Antibody Fv variants against the RNA-binding protein Hfq

The starting design was an antibody Fv that sat across several strands and adjoining loops of the RNA-binding protein Hfq. All structures and binding outcomes were predicted, not measured. Residues are numbered sequentially along each chain.

Target sequence: MSNKGQLLQDPFLNALRKEHVPVSIYLVNGIKLQGNIESFDQYVVLLRNTVTQMVYKHAISTVVPARPVNFHPDAEASS

Starting design: VH: QITLKESGPTLVKPTQTLTLTCTFSGFSVSEYLVMVSWIRQPPGKALEWLALITYSDIKANNPSLKSRLTVTKDTSKNQVVLTMTNMDPVDTATYYCARMEPPFLAAYWGQGTLVTVSS VL: DIQMTQSPSSLSTSVGDRVTITCRASQGIGNKLAWYQQKPGKAPKLLIYEASKLQSGVASRFSGSGSGTDFTFTISSLQPEDVATYFCQQHLIVPVTFGQGTKLEIK

Predicted complex (target, then binder):
Amino acid sequence: MSNKGQLLQDPFLNALRKEHVPVSIYLVNGIKLQGNIESFDQYVVLLRNTVTQMVYKHAISTVVPARPVNFHPDAEASS
Amino acid sequence: QITLKESGPTLVKPTQTLTLTCTFSGFSVSEYLVMVSWIRQPPGKALEWLALITYSDIKANNPSLKSRLTVTKDTSKNQVVLTMTNMDPVDTATYYCARMEPPFLAAYWGQGTLVTVSS
Amino acid sequence: DIQMTQSPSSLSTSVGDRVTITCRASQGIGNKLAWYQQKPGKAPKLLIYEASKLQSGVASRFSGSGSGTDFTFTISSLQPEDVATYFCQQHLIVPVTFGQGTKLEIK
């Protein structure tokens, strides 16, 4: 387990969630999911579009925002 | 020994709200990575996943049932509660709770409780 | 949603025979396919996960294979106690979805 890896990913995901940035999430098996990040924890991401989908973070290969976002790897804005 | 047990009414009338409780033993619903799902099976038909709740209180509901479903957890009682509004005879089914193992495997099931919806 | 389609819907065969059941996903799910056994009046029992991994305590006559969209469940030599309904489940994405089931009977 690496808390540093979680901090890097969590500020990025949190910025996407708070700013309502549409994302494409690519799974390691090639499936592409699209929507807005509604919530996440250390192990899952909840993605909303016309329906809500949940995936394990370990199944995600890439998260592609529709526009650039700023995030700080060592800090997390309060939600 | 991990066990789950469903409890609640076995007969409800159309339009009423169903409340089912799943009580756990052998683990805590607040333990890291624990997820609990509700799954139903109409008589002679396929299994249908309804809802889940994670240890961190993230929730997901079956989109075909819209906002009829609410899932909550009570860590002090080691329970998960399903509420389903506006019951209809087509909702007659055996209702199961299940502990999910990563990723999303229904590894431990309760015995199920038959809920009949009729006037 | 990822739709899961099983074939056949029912099957009748003899003790000792090899049984094969297939499951197809509407989208690729990698190896995230599980198989369950359900006997009448009982809750489902997990047999196989990640397409081919046997759950602890499950008899070795049960096996699974496949990846992507096409998956196979096999009973190498049917026993009387294997009379049940079998169904698949994709376990990649919530909402999780189940196949409609295959009812297995003995002639």
């Amino acid at each position: 387990m690496s808390n540093k890896g979680q901090l890097l990913q969590d500020p990025f995901l949190n910025a996407l969630r708070k700013e309502h940035v549409p994302v494409s999430i690519y799974l390691v098996n090639g499936i592409k999911l699209q929507g807005n990040i509604e919530s996440f924890d250390q192990y899952v991401v909840l993605l909303r579009n016309t329906v809500t989908q949940m995936v394990y973070k370990h199944a995600i290969s890439t998260v592609v925002p529709a526009r650039p976002v700023n995030f700080h790897p060592d800090a997390e804005a309060s939600s | 020994q991990i066990t789950l047990k469903e409890s609640g009414p076995t007969l409800v009338k159309p339009t009423q709200t169903l409340t089912l409780t799943c009580t756990f033993s052998g683990f805590s619903v607040s333990e890291y990575l624990v997820m609990v799902s509700w799954i139903r099976q109409p008589p002679g038909k396929a299994l249908e996943w309804l809802a889940l709740i994670t240890y961190s209180d993230i929730k997901a509901n079956n989109p075909s049932l819209k906002s009829r479903l609410t899932v909550t957890k009570d860590t002090s009682k080691n329970q998960v509660v399903l509420t389903m509004t506006n019951m209809d005879p087509v909702d007659t089914a055996t209702y199961y709770c299940a502990r999910m193992e990563p990723p999303f495997l229904a590894a431990y099931w309760g015995q199920g409780t038959l809920v009949t919806v009729s006037s | 949603d990822i739709q899961m389609t099983q074939s056949p819907s029912s099957l009748s065969t003899s003790v000792g025979d090899r049984v094969t059941i297939t499951c197809r996903a509407s989208q690729g799910i990698g190896n995230k396919l599980a198989w369950y056994q359900q006997k009448p009046g009982k809750a489902p029992k997990l047999l196989i996960y990640e397409a081919s991994k046997l759950q602890s305590g499950v008899a070795s006559r049960f096996s699974g294979s496949g990846s992507g969209t096409d998956f196979t469940f096999t009973i190498s030599s049917l026993q009387p106690e294997d009379v049940a309904t079998y169904f698949c489940q994709q376990h990649l994405i919530v909402p999780v979805t189940f196949g409609q089931g295959t009812k297995l009977e003995i002639k």

Light-chain CDR-L3 lay against the Hfq strand running from Thr52 to Tyr56, and heavy-chain CDR-H3 met the same strand at Met54, Val55 and Tyr56. Heavy-chain CDR-H1 and CDR-H2 reached the target loop formed by Asp41, Gln42 and Tyr43, while light-chain CDR-L1 touched target Asn29. Each mutant was made from, and compared with, the best design up to that point, called the working design.

Light-chain P95H, in CDR-L3, scored far below the starting design. Proline had rested against target Gln53, whereas the histidine mutant could not be placed reliably. The proline ring may have held the loop in a shape suited to the strand.

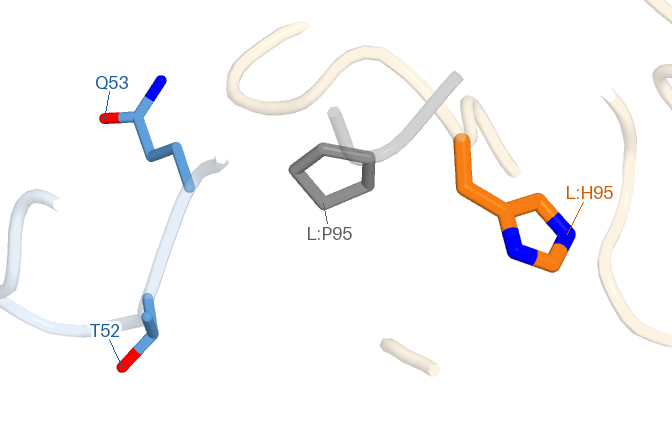
Light-chain P95H beside target Thr52 and Gln53, with the old side chain in gray, the new one in orange and target residues in blue. Dashes in these pictures mark polar contacts in a single prediction; some don't hold up in repeat predictions, and the text doesn't count them.

Light-chain I93W, also in CDR-L3, ranked far worse. Isoleucine had fitted into a largely hydrophobic patch of target Leu27, Ile31, Leu33, Gln53 and Val55. Tryptophan gave no dependable binding geometry, probably because its rigid rings were too large for the site.

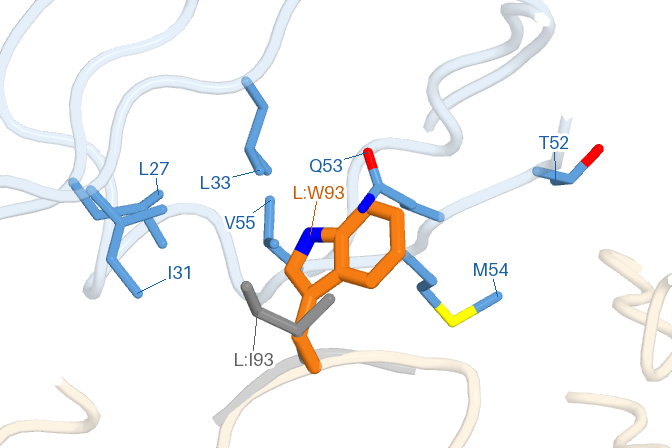
Light-chain I93W, laid onto the earlier design's pose, among target Leu27, Ile31, Leu33 and Val55.

Heavy-chain F104I, in CDR-H3, was expected to reduce affinity greatly. Phenylalanine had contacted target Met54, Val55 and Tyr56, and the mutant's placement was uncertain. Hydrophobicity alone seemed insufficient, as isoleucine lacks the ring's reach and flat face.

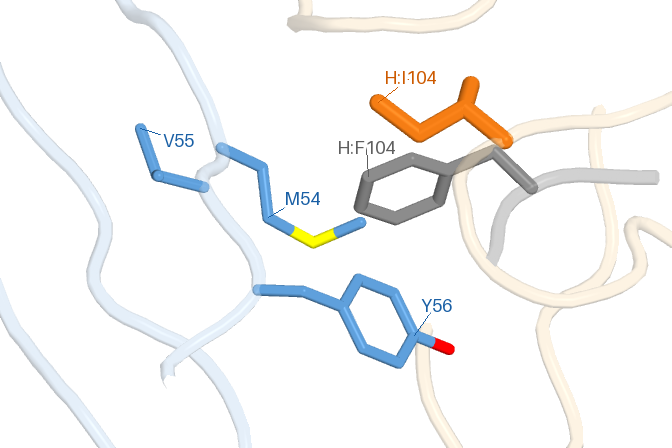
Heavy-chain F104I with target Met54, Val55 and Tyr56.

With light-chain P95L, the modelled interaction became much weaker. No trustworthy pose showed whether leucine kept the contact with target Gln53. Since polar and nonpolar replacements fared alike, proline's compact shape or backbone constraint was probably what mattered.

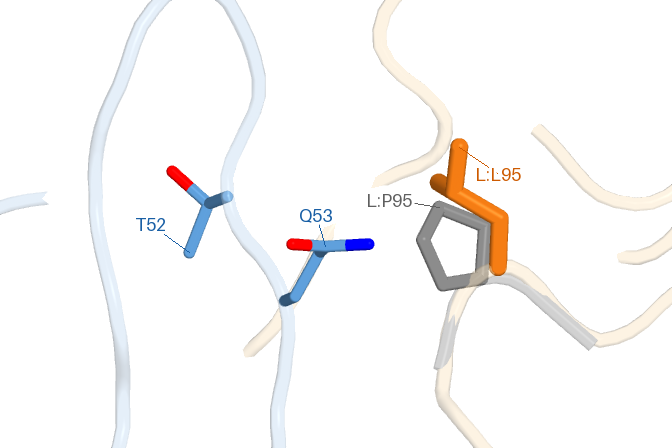
Light-chain P95L with target Thr52 and Gln53.

Heavy-chain S56R, in CDR-H2, had a strongly negative predicted effect. Serine had sat against target Asp41 and hydrogen-bonded to it, but the mutant had no well-defined pose. Although arginine can pair with aspartate, it was probably too long for so close an approach.

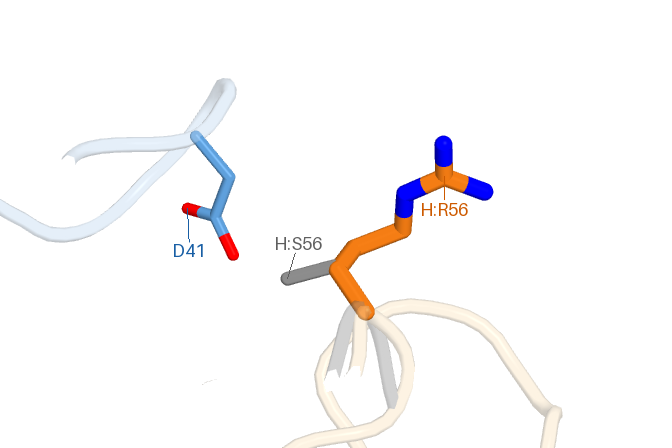
Heavy-chain S56R, laid onto the earlier design's pose, beside target Asp41.

Heavy-chain L33G, in CDR-H1, scored above the start and became the working design. Leucine had leaned on target Tyr43, which glycine only grazed. Reduced contact does not explain a gain, though removing the side chain may have relieved crowding or let the loop settle differently.

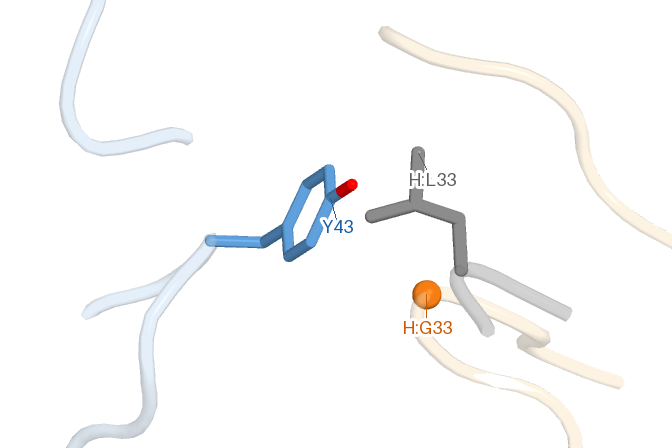
Heavy-chain L33G beside target Tyr43.

Heavy-chain I58L, in CDR-H2, was expected to enhance affinity and was carried forward. In the working design, isoleucine had touched target Ser39, Phe40, Asp41 and Leu46. Leucine kept all but Ser39, and heavy-chain Tyr55 gained contact with target Tyr43. Moving the side-chain branch outward may have allowed the loop to sit more favorably.

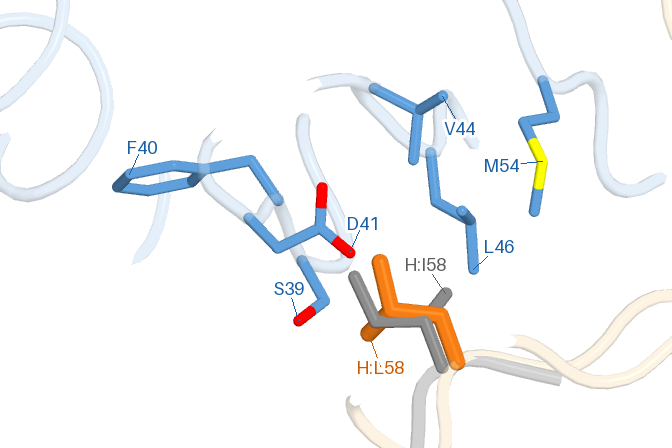
Heavy-chain I58L among target Ser39, Phe40, Asp41 and Leu46.

Heavy-chain Y32P, in CDR-H1, ranked better and joined the working design. Tyrosine had contacted target Gln42 and Tyr43, with a hydrogen bond to Gln42, while proline kept only the Tyr43 contact. The hydrogen bond thus appeared dispensable, and proline may have compensated by stiffening the loop beside heavy-chain Gly33.

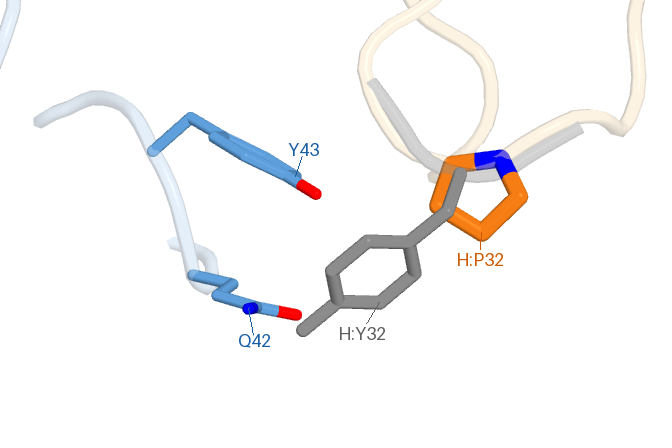
Heavy-chain Y32P with target Gln42 and Tyr43.

Light-chain I93N scored far below this working design. Isoleucine had still occupied the patch around target Leu27, Ile31, Leu33 and Val55, and asparagine yielded no reliable complex. A small polar amide was presumably a poor partner for those nonpolar side chains.

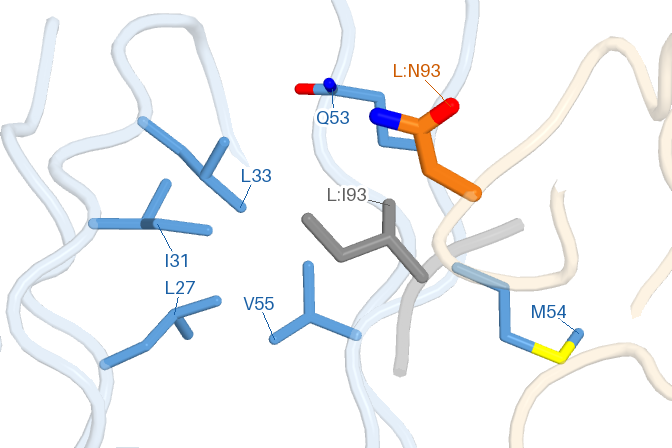
Light-chain I93N among target Leu27, Ile31, Leu33 and Val55.

Light-chain V94Q, in CDR-L3, had a negative predicted effect and was not kept. Valine had lain against target Met54, with a hydrogen bond joining their backbones. Glutamine instead packed against target Gln53 and hydrogen-bonded to it and to the Met54 backbone. Meanwhile, heavy-chain Phe104 and light-chain Ile93 lost target Val55, and light-chain Leu92 lost target Leu27. These losses apparently outweighed the new bonds and an added contact between heavy-chain Met35 and target Tyr56.

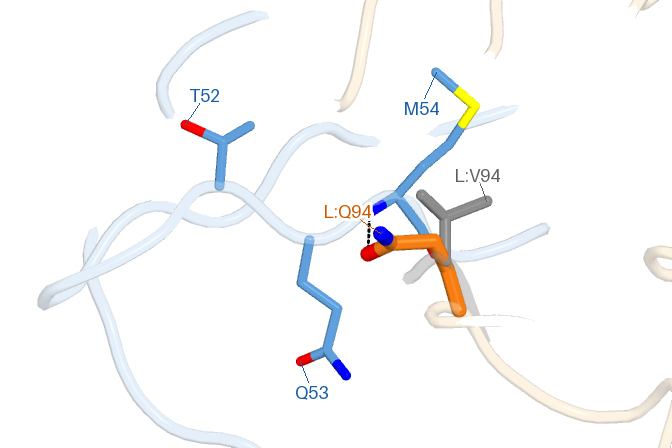
Light-chain V94Q with target Thr52, Gln53 and Met54.

Light-chain V94R ranked far worse. The mutant could not be positioned with confidence, leaving the fate of the pairing with target Met54 unknown. Together with glutamine, this suggested that compact, strand-favoring valine suited the site better than long polar side chains.

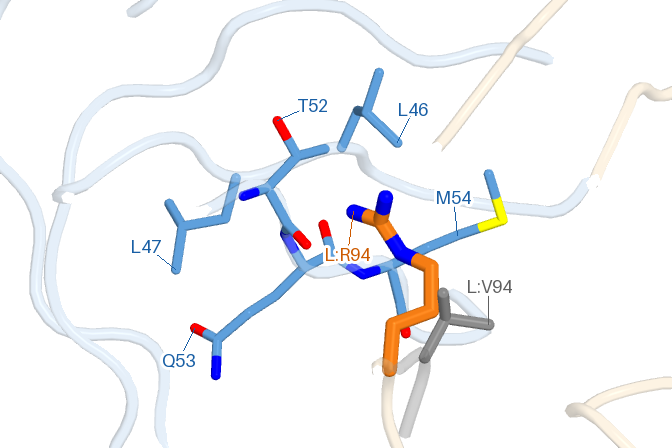
Light-chain V94R, laid onto the earlier design's pose, near target Leu46, Gln53 and Met54.

Light-chain G30S, in CDR-L1, scored about level with the working design, which stayed as it was. Glycine had scarcely reached target Asn29, and serine made fuller contact. Extra contact with this polar loop residue seemed to contribute little.

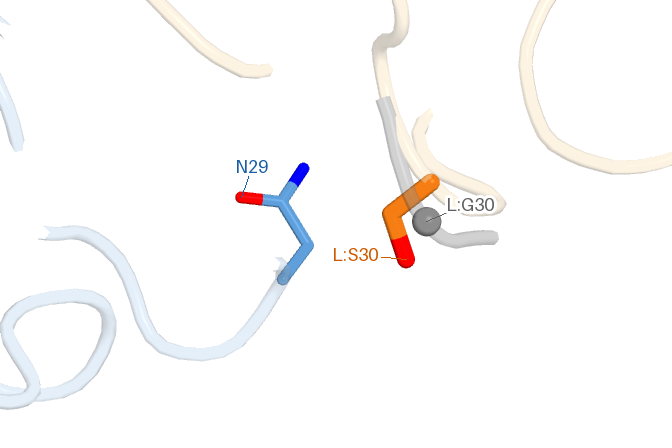
Light-chain G30S beside target Asn29.

Light-chain Q27M, also in CDR-L1, left predicted affinity essentially unchanged and was not adopted. Methionine settled against target Ile31, which glutamine had only brushed. The pairing was chemically suitable but perhaps too exposed to matter.

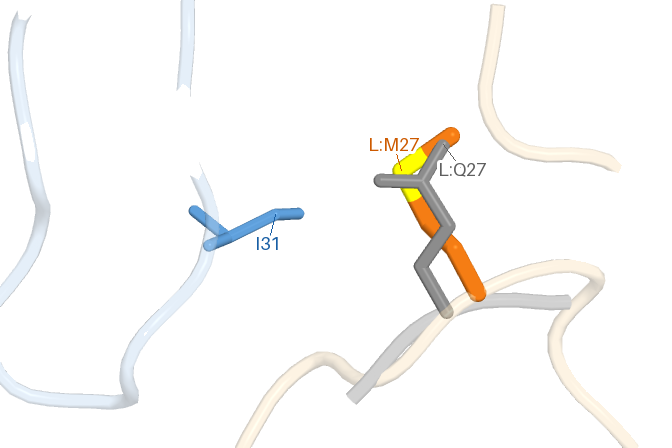
Light-chain Q27M beside target Ile31.

Light-chain I93R was expected to reduce affinity sharply. Isoleucine's fit among target Leu27, Ile31, Leu33, Gln53 and Val55 gave way to an uncertain pose. Burying a long, charged side chain there would probably be costly, and the three replacements together implied a need for both moderate size and nonpolar character.

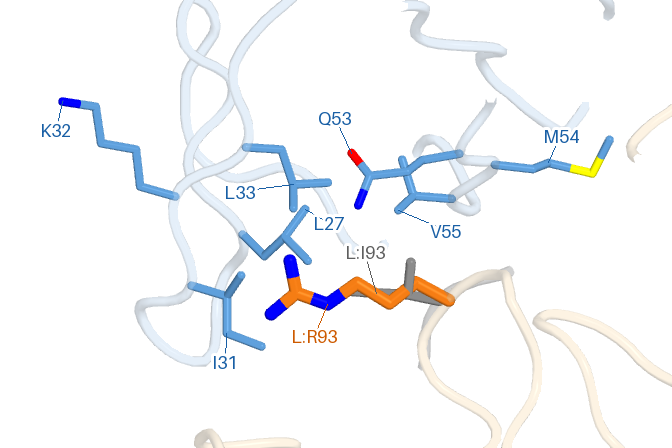
Light-chain I93R, laid onto the earlier design's pose, among target Leu27, Ile31, Leu33 and Val55.

Heavy-chain L58V weakened the modelled interaction, so leucine stayed. In the working design, leucine by then touched target Phe40 and Asp41. Valine touched these and Leu46, and heavy-chain Thr54 gained a hydrogen bond to target Asp41, so the contacts did not account for the decline. Valine and isoleucine both branch next to the backbone, which may have suited this position less well.

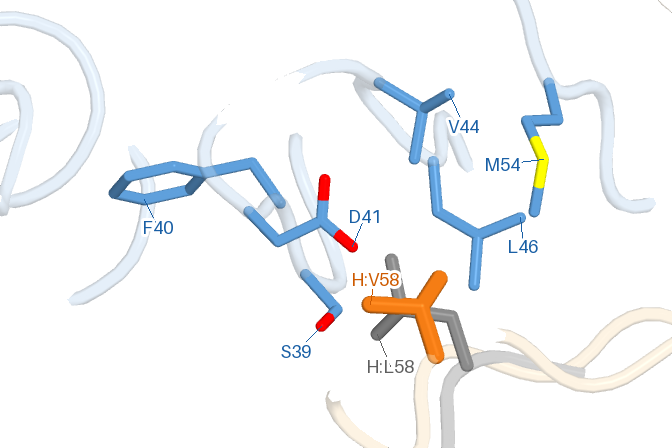
Heavy-chain L58V among target Phe40, Asp41 and Leu46.

Light-chain G30R ranked worse and was set aside. Arginine reached target Val28 and Asn29, where glycine had made only glancing contact with Asn29. Given that serine was tolerated, the cost may have come from confining a large, charged side chain.

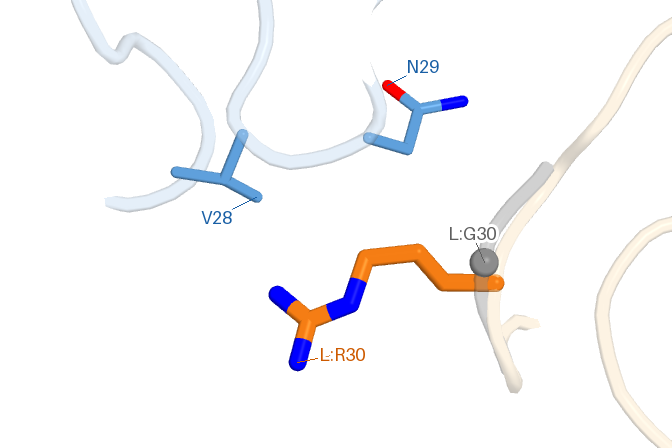
Light-chain G30R with target Val28 and Asn29.

Heavy-chain F104Y scored far below the working design. Tyrosine kept target Met54 and Tyr56 and added a hydrogen bond to the Met54 backbone, but lost Val55. Light-chain Ile93 also lost target Leu27, and light-chain Pro95 lost target Gln53. Accommodating the hydroxyl probably disturbed packing across both chains, which, alongside the isoleucine result, pointed to a site closely matched to phenylalanine.

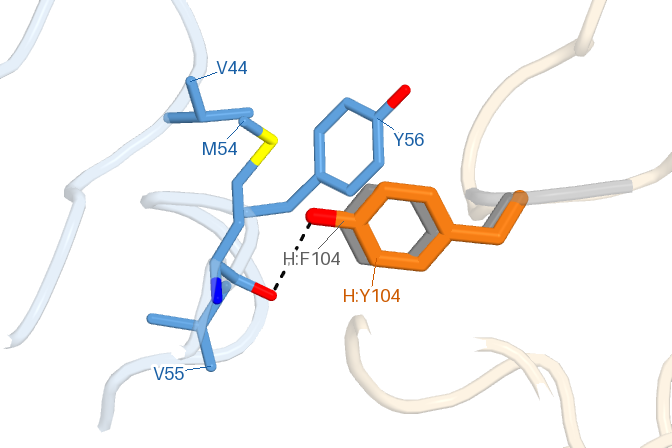
Heavy-chain F104Y with target Val44, Met54, Val55 and Tyr56.

For light-chain L92D, in CDR-L3, the predicted effect was strongly negative. Leucine had rested on target Leu27, and the aspartate mutant had no reliable placement. A charged carboxylate was probably unsuited to this hydrophobic surface.

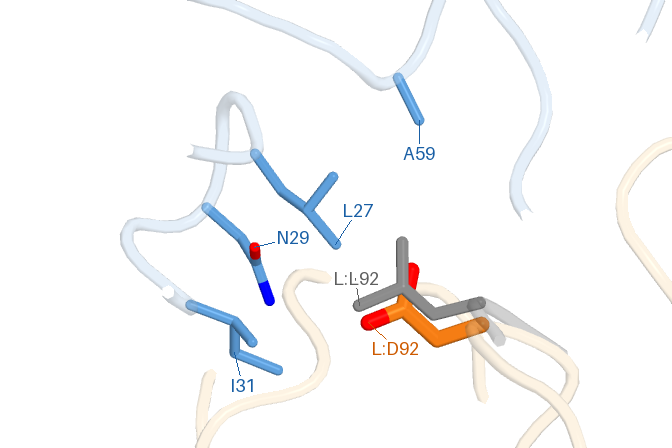
Light-chain L92D, laid onto the earlier design's pose, near target Leu27, Asn29, Ile31 and Ala59.

The best design overall carried heavy-chain Y32P + L33G + I58L with an unchanged light chain. It ranked far better than the start, and its interface was predicted with confidence.

Final design: VH: QITLKESGPTLVKPTQTLTLTCTFSGFSVSEPGVMVSWIRQPPGKALEWLALITYSDLKANNPSLKSRLTVTKDTSKNQVVLTMTNMDPVDTATYYCARMEPPFLAAYWGQGTLVTVSS VL: DIQMTQSPSSLSTSVGDRVTITCRASQGIGNKLAWYQQKPGKAPKLLIYEASKLQSGVASRFSGSGSGTDFTFTISSLQPEDVATYFCQQHLIVPVTFGQGTKLEIK

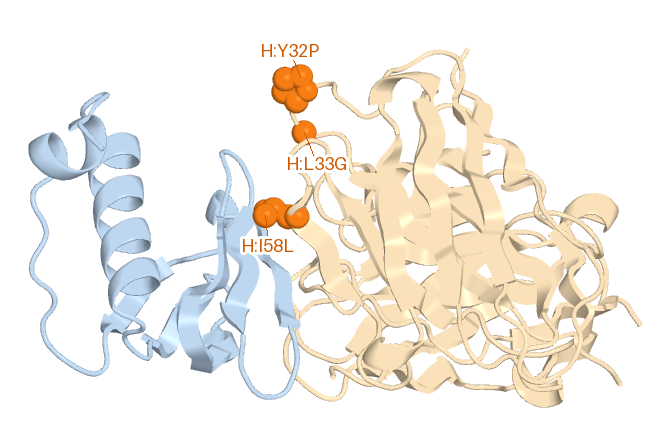
The whole final complex, with Hfq in pale blue, the binder in pale orange and side chains that differ from the start as orange spheres.

Against this target, the predictions favored closely fitted nonpolar packing on the Hfq strands. On the light chain, that meant Leu92 on target Leu27, a medium-sized aliphatic Ile93 in the hydrophobic patch, compact Val94 paired with the target Met54 backbone, and Pro95 on target Gln53. On the heavy chain, it meant the plain aromatic ring of Phe104 against target Met54, Val55 and Tyr56. Around target Phe40 to Tyr43, the preferred heavy-chain residues were a small hydrogen-bonding serine at 56, leucine at 58, and proline and glycine at 32 and 33.

The predictions disfavored added bulk, polarity or charge in CDR-L3, isoleucine or tyrosine at heavy-chain 104, and arginine at every position where it was tried. Extra contact from CDR-L1 brought no predicted benefit, nor did new hydrogen bonds that came at the expense of the central hydrophobic packing.